Designing a minibinder for a Faecalibacterium deacetylase

The surface this binder covers on O-acetyl-ADP-ribose deacetylase from Faecalibacterium is built from two strands, one near each end of the target sequence, and the face of a neighbouring helix. The strands offer backbone hydrogen bonds, and all three elements offer hydrophobic side chains. The 93-residue minibinder pairs its own first strand with both target strands and brings its helices against the side chains around them.

The target sequence is: MPFLMIRNDITKVAADAIVNPANRNLLQGSGTSRAIYQAAGEQELTASCEAIGRCDLGRAVCTPAFGLPVKYIFHAVCPAWHGGGFGEAEQLAGAYHSALELAAEYHCESVAFPLLSSGNYG

The starting binder is: EKEIIFYFRFDDDDDDDDDDEYKRAAKEFKIPAPSKDLTIFIAQNMNFLKRAILRVLRKYKSPEERLKSFEKSLKAQAKENGLPEELFEIEEQ

Predicted starting complex, target first:
Amino acid sequence: MPFLMIRNDITKVAADAIVNPANRNLLQGSGTSRAIYQAAGEQELTASCEAIGRCDLGRAVCTPAFGLPVKYIFHAVCPAWHGGGFGEAEQLAGAYHSALELAAEYHCESVAFPLLSSGNYG
Amino acid sequence: EKEIIFYFRFDDDDDDDDDDEYKRAAKEFKIPAPSKDLTIFIAQNMNFLKRAILRVLRKYKSPEERLKSFEKSLKAQAKENGLPEELFEIEEQ
């Protein structure tokens, strides 16, 4: 099947790429981001992200996956949800689309996505 | 640790007997009946992800078969995870 919804540790999923919920400065975050950095190798992934620098909301950038069992990490940047009046929908849609464009560019057959928005509290 | 993951595969095998490791692991994982708030959050993210996937699939040589297979998989996954199927439907053209 081309689409599956599962509950798993994203650092253990077999795919060609996984997506990191990133921030504009490409700095290690908490939760999913922390788990990805720790599993990939914090020093290697941090250095790779520093070399890129920044990524705007609604966009994604590619790094190697280092110690993860995938080929690439796509760092997708979207904001927290604040009721929808700040362009969150366009930026969330853009982040997913940009990651899929990277997947096509890097010839990935599969991609694993976490939930990119956590804006419960606005 | 464990979180909701959307797994997408570009090259669809119509036989559906994928030998990927995720299929072996997913046999043991189910989303328990999610809360109303989690359901809304899942549907919100899925709405934008499926739109992005549809844009990519339309670029393929035979998009109709891919789109049908994708839609079938969306409904199956919503049902298997106890989510409303109508939230995962493909919009009319």

Every structure and outcome here is a computed prediction, and none has been checked by experiment. Each variant makes one substitution in the best design so far and is compared with that design.

Here's what p.Ala52Leu does to the starting binder: it sharply lowers predicted affinity. Ala52, in the binder's second helix, rests against target Tyr96 and His97. With leucine there, the complex has no reliable predicted arrangement, which suggests too little room for the larger side chain.

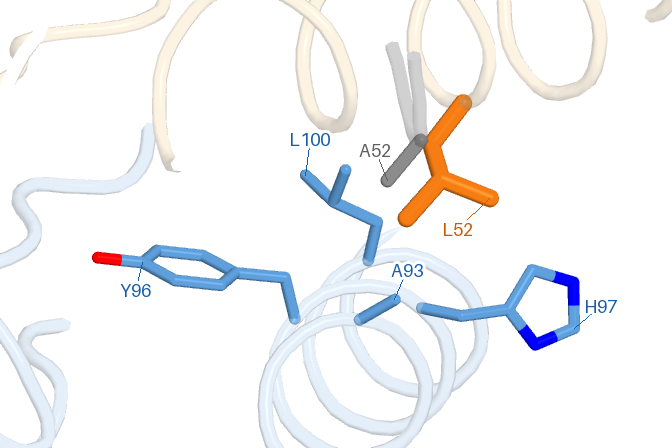
The p.Ala52Leu site, with the old side chain in gray, the new one in orange and target Ala93, Tyr96, His97 and Leu100 in blue. In every panel, a dashed line is a polar contact in that particular model; a bond that most other predictions lack is treated as absent in the text.

Seemingly, the p.Ala52Arg variant's predicted affinity is far lower than the starting design's. Alanine's fit against target Tyr96 and His97 again gives way to an uncertain placement of the binder. Arginine is flexible and charged, but it probably shares leucine's problem of size.

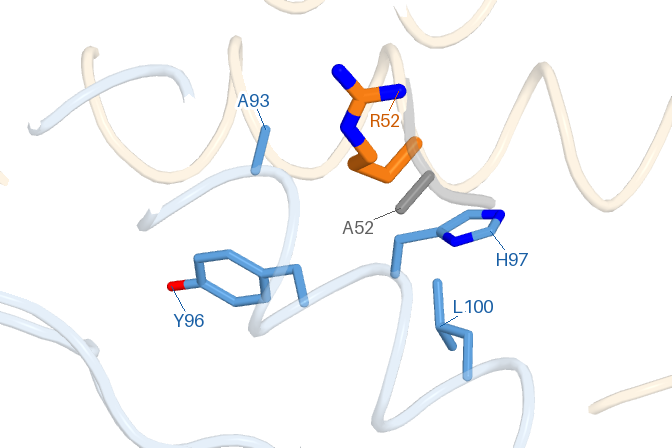
The p.Ala52Arg site beside target Ala93, Tyr96, His97 and Leu100.

Let's talk about p.Phe70Asp. It badly hurts modelled binding. Phe70, in the binder's third helix, lies against target Phe3, whereas aspartate finds no lasting contact, and packing shifts along the binder's strand. The likely cost is trading an aromatic partner for a charge in a hydrophobic cluster.

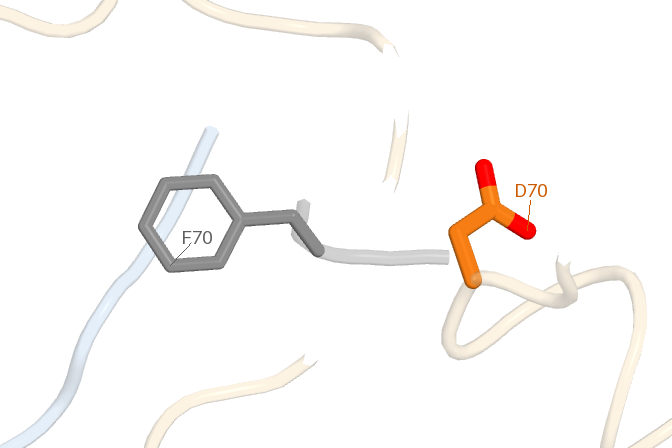
The p.Phe70Asp site, with the old binder laid onto the new pose and no target residue close enough to draw.

So here's the deal with the p.Gln77Tyr variant: it is predicted to bind worse. In the binder's third helix, Gln77 touches target Phe3 and Leu4 and hydrogen bonds to the backbone of Met5. Tyrosine keeps only the Leu4 contact, and binder Ser73 loses its hydrogen bond too. The ring apparently cannot stand in for an amide that suits exposed backbone.

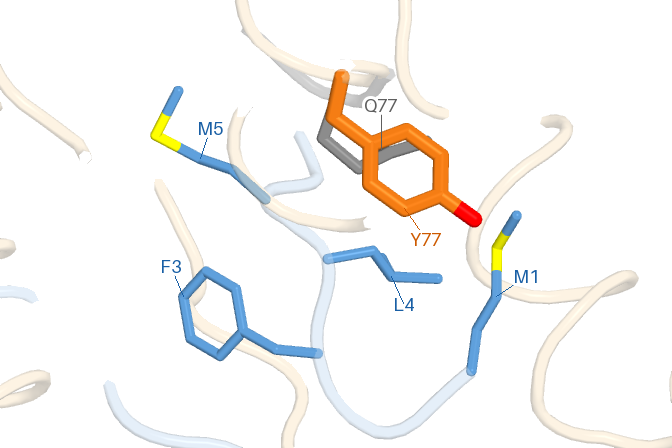
The p.Gln77Tyr site with target Met1, Phe3, Leu4 and Met5.

The binder bearing p.Asp11Ser outperforms the starting design in predicted binding. Asp11, in the loop after the binder's strand, puts a negative charge close to that of target Glu109. Neutral serine only grazes that residue, so the gain plausibly comes from relieving repulsion. This variant becomes the best design so far, and Ser11 is carried forward.

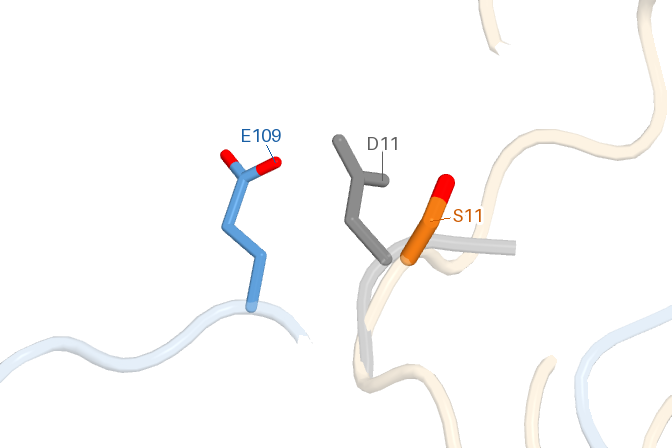
The p.Asp11Ser site next to target Glu109.

Here's what p.Phe6Leu does to this binder: it greatly lowers computed affinity. Phe6, in the binder's strand, nestles among target Phe3, Met5 and Leu115 and pairs its backbone with Phe113. Leucine keeps those partners, though binder Phe10, Phe41 and Ser73 lose some packing. Perhaps the full ring is needed to fill the space and brace the wider interface.

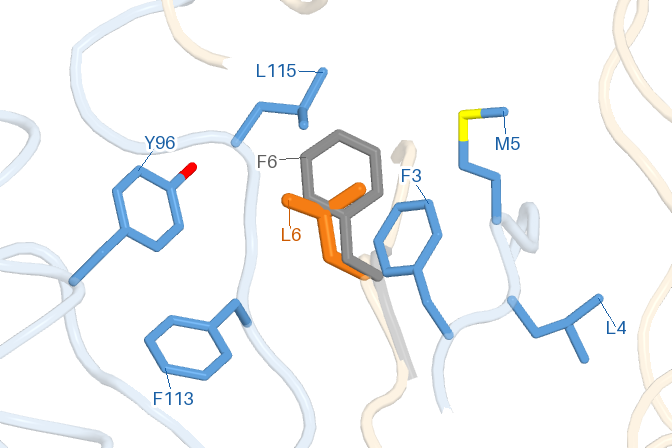
The p.Phe6Leu site among target Phe3, Met5, Phe113 and Leu115.

Seemingly, the p.Glu28Ser variant's predicted affinity is about the same as that of the best design so far. Glu28, in the binder's first helix, skims target Arg7 and Asn8. Serine settles against target Ile6 and Asn8 and hydrogen bonds to the latter. The added contacts bring no clear benefit, and Glu28 stays.

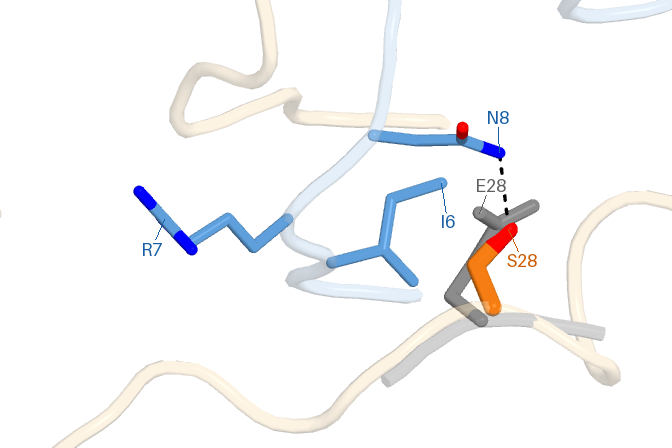
The p.Glu28Ser site with target Ile6, Arg7 and Asn8.

Let's talk about p.Met46Arg. It severely weakens predicted binding. Met46, in the binder's second helix, leans on target Phe3, while arginine holds no steady contact. Binder Arg9 also loses its backbone pairing with target Pro2. A charge seems poorly suited to the greasy surroundings of target Phe3.

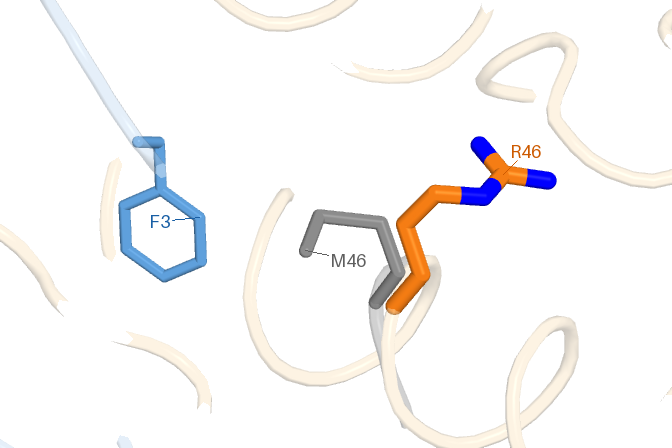
The p.Met46Arg site near target Phe3.

So here's the deal with the p.Ala52Phe variant: it is expected to bind far worse. Where alanine tucks against target Tyr96 and His97, phenylalanine leaves no dependable model of the complex. Aliphatic, charged and aromatic replacements all fare badly, pointing to bulk as the common cause.

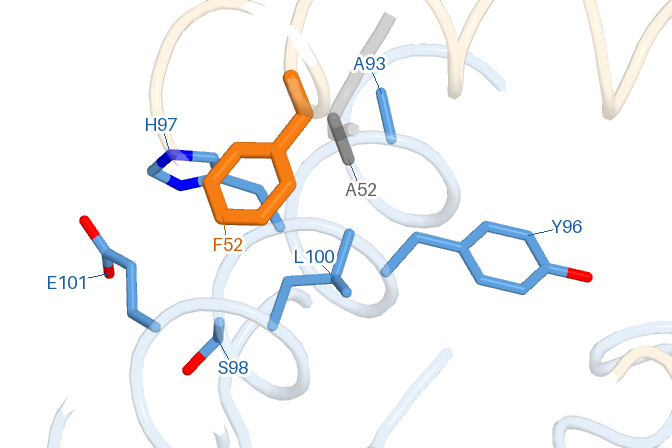
The p.Ala52Phe variant laid onto the earlier design's pose, near target Tyr96, His97, Leu100 and Glu101.

The binder bearing p.Ser73Lys falls far behind the best design so far in predicted binding. Ser73, in the binder's third helix, fits against target Met1, Pro2 and Phe3 and hydrogen bonds to the Phe3 backbone. With lysine, the binder cannot be placed with confidence, probably because a long side chain crowds this close approach.

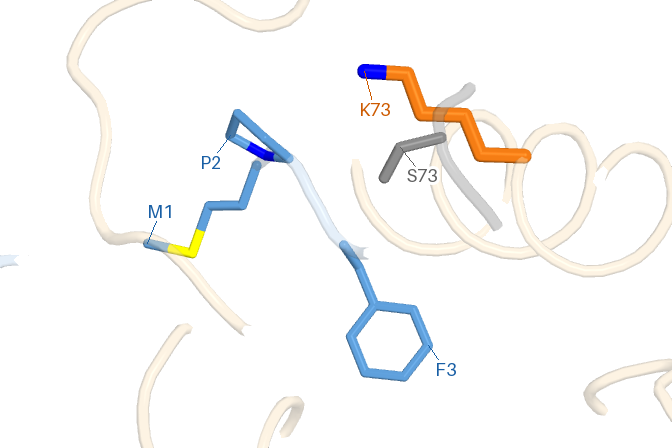
The p.Ser73Lys site with target Met1, Pro2 and Phe3.

Here's what p.Arg55Ala does to this binder: it leaves predicted affinity about unchanged. Arg55, in the binder's second helix, lies along target His97 and hydrogen bonds to it, while alanine hardly reaches it. That interaction appears dispensable, perhaps because water competes for it. The substitution is not kept.

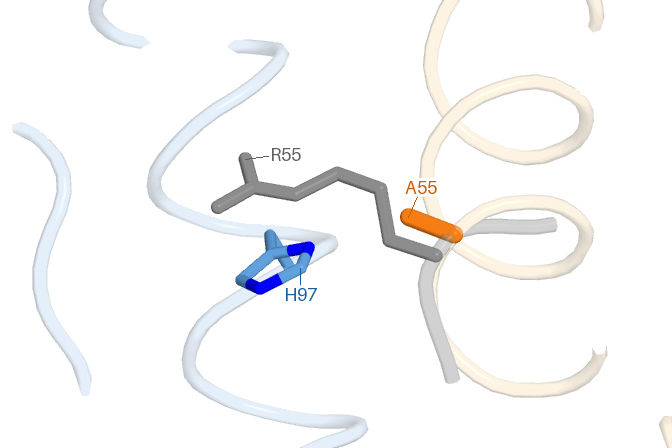
The p.Arg55Ala site beside target His97.

Seemingly, the p.Phe6Val variant's computed affinity is far lower than that of the best design so far. Without the ring that sits among target Phe3, Met5 and Leu115, no convincing bound arrangement emerges. Valine generally suits strands, so this result, like leucine's, suggests a need for side chain volume or aromatic shape.

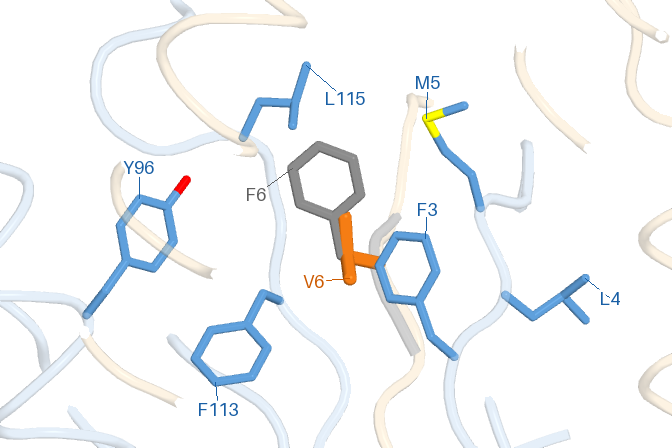
The p.Phe6Val site among target Phe3, Met5, Phe113 and Leu115.

Let's talk about p.Lys2Asp. It hurts predicted binding. Just before the binder's strand, lysine and aspartate both touch target Arg7 and Asn8, and farther away binder Tyr22 loses contact with target Met1. The local contacts do not explain the drop, though repulsion from nearby target Asp9 is possible.

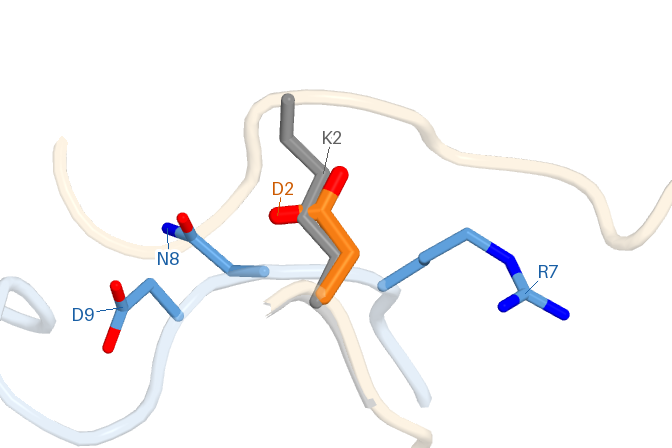
The p.Lys2Asp site with target Arg7, Asn8 and Asp9.

So here's the deal with the p.Ser69Asp variant: its modelled binding is worse. Ser69, in the binder's third helix, only brushes target Pro2. Aspartate presses closer, while binder Phe41 loses contact with target Ser118. Holding a charge against a nonpolar proline ring may cost more than the packing returns.

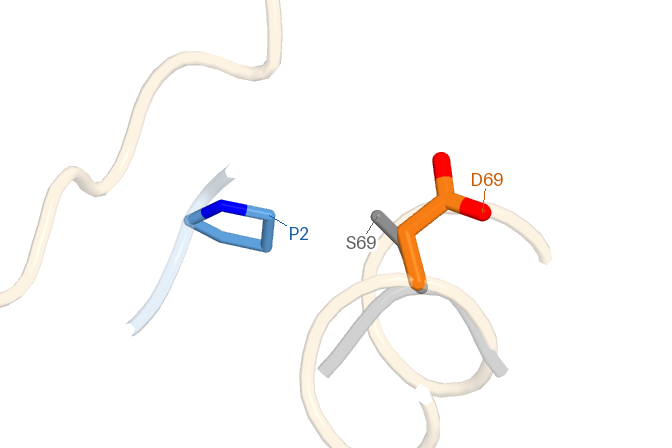
The p.Ser69Asp site next to target Pro2.

The binder bearing p.Phe41Tyr is predicted to perform like the best design so far. Phe41, in the binder's second helix, contacts target Leu115, Ser117, Ser118 and Tyr121. Tyrosine gives up Ser118 but adds a hydrogen bond to the Ser117 backbone. Either ring seems to serve, and phenylalanine stays.

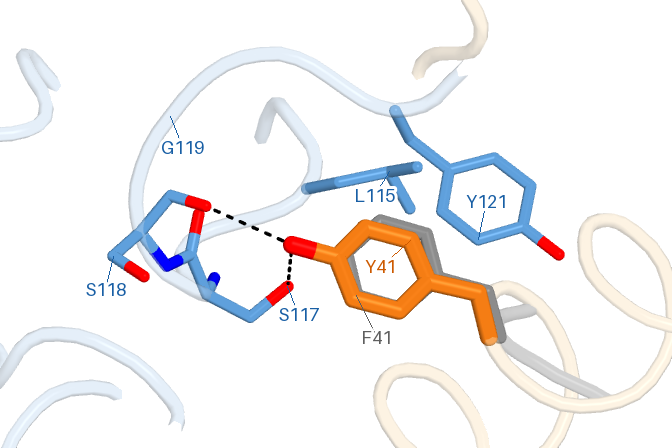
The p.Phe41Tyr site with target Leu115, Ser117, Ser118 and Tyr121.

Here's what p.Glu1Ala does to this binder: it lowers predicted affinity. At the tip of the binder chain, both glutamate and alanine make only glancing contact with target Asn8 and Asp9. The contacts leave this result unexplained.

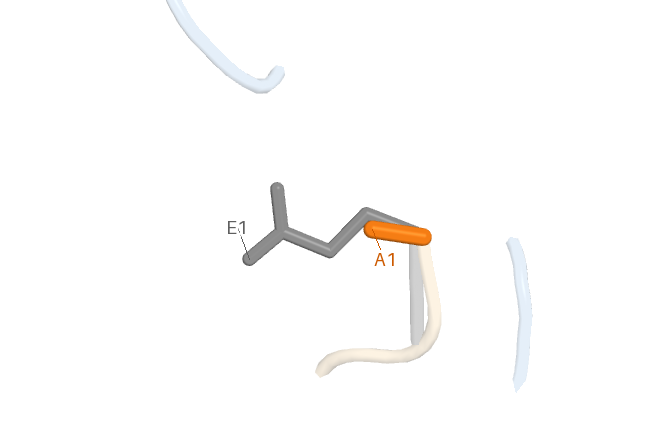
The p.Glu1Ala site, with no target residue close enough to draw.

Seemingly, the p.Glu28Gly variant's modelled affinity roughly matches that of the best design so far. Glutamate lightly touches target Arg7 and Asn8, and glycine is similarly marginal against these and Ile6. Together with the serine result, this suggests a tolerant spot in the binder's first helix. Glycine is not carried forward.

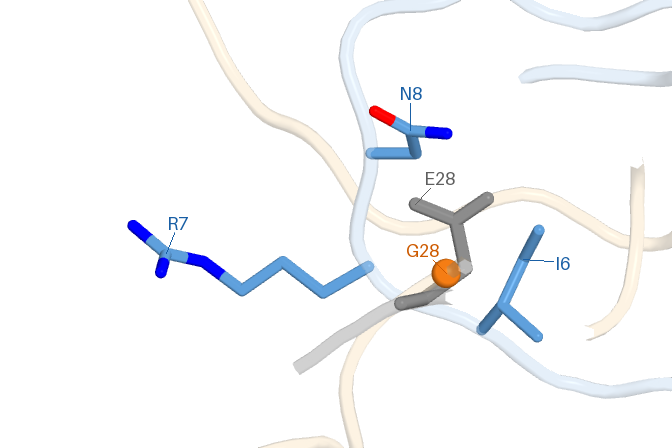
The p.Glu28Gly site with target Ile6, Arg7 and Asn8.

Let's talk about p.Phe48Ile. It helps predicted binding. Phe48, in the binder's second helix, covers target Ala89, Leu92, Ala93 and Tyr96, and isoleucine keeps these while adding Trp81. Binder Phe41 now meets target Trp81 too, binder Leu38 reaches target Tyr121, and binder Ile4 pairs its backbone with target Leu115. A more compact hydrophobic side chain may let the surfaces settle together. Ile48 joins Ser11 in the best design so far.

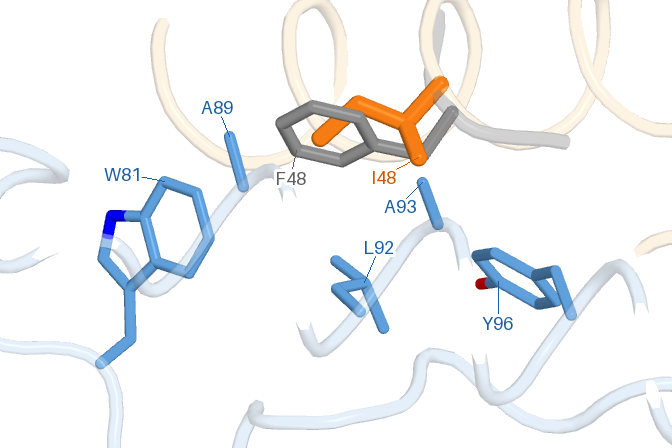
The p.Phe48Ile site with target Trp81, Ala89, Leu92, Ala93 and Tyr96.

So here's the deal with the p.Glu3Val variant: it is predicted to bind about the same. Glu3, in the binder's strand, touches target Ile10 and Thr32 and hydrogen bonds to the threonine. Valine drops those contacts but retains backbone pairing with target Asn8, which may be what matters here. Glu3 stays.

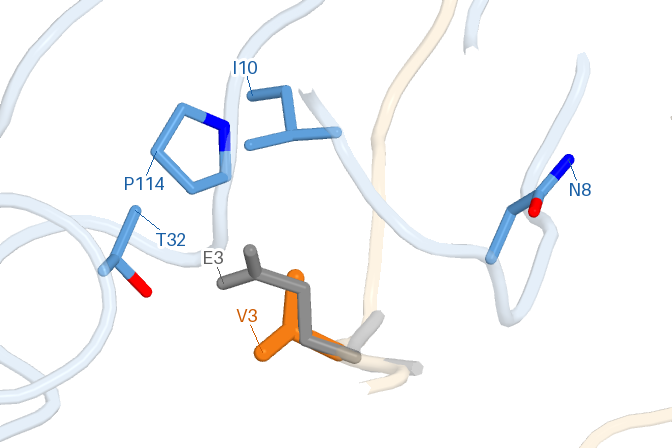
The p.Glu3Val site with target Asn8, Ile10, Thr32 and Pro114.

The best design overall carries p.Asp11Ser and p.Phe48Ile. Its predicted binding is far better than the starting design's, and its interface is modelled with confidence.

Its sequence is: EKEIIFYFRFSDDDDDDDDDEYKRAAKEFKIPAPSKDLTIFIAQNMNILKRAILRVLRKYKSPEERLKSFEKSLKAQAKENGLPEELFEIEEQ

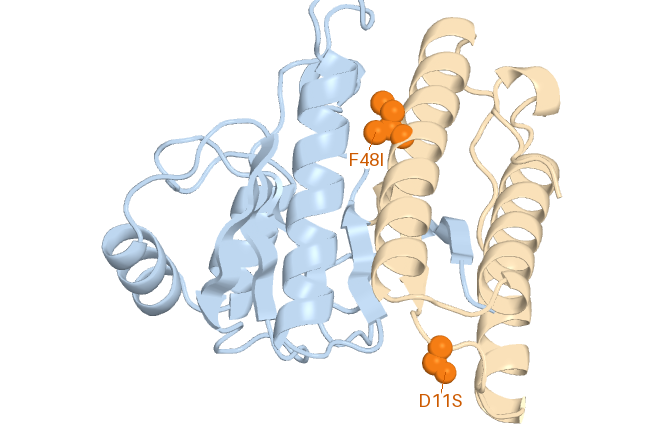
The final complex, with the target in pale blue, the binder in pale orange and the side chains changed by p.Asp11Ser and p.Phe48Ile as orange spheres.

Against this target, the predictions favor a binder strand that pairs with both target strands and keeps phenylalanine at position 6, where smaller hydrophobic residues fall well short. Around target Phe3, they favor hydrophobic side chains at binder positions 46 and 70, with binder Ser73 and Gln77 hydrogen bonding to the target's backbone. Against the target helix, they favor a compact hydrophobic residue such as isoleucine at binder position 48 and tiny alanine at 52. Near target Glu109, neutral serine at binder position 11 is preferred to aspartate.

Binder positions 3, 28 and 55 tolerate the replacements tried, and position 41 accepts phenylalanine or tyrosine, so an extra hydrogen bond does not by itself mean better predicted binding. The predictions favor leaving binder Glu1 and Lys2 in place and avoiding bulk at positions 52, 73 and 77, charge at 46 and 70, and aspartate at 11 and 69.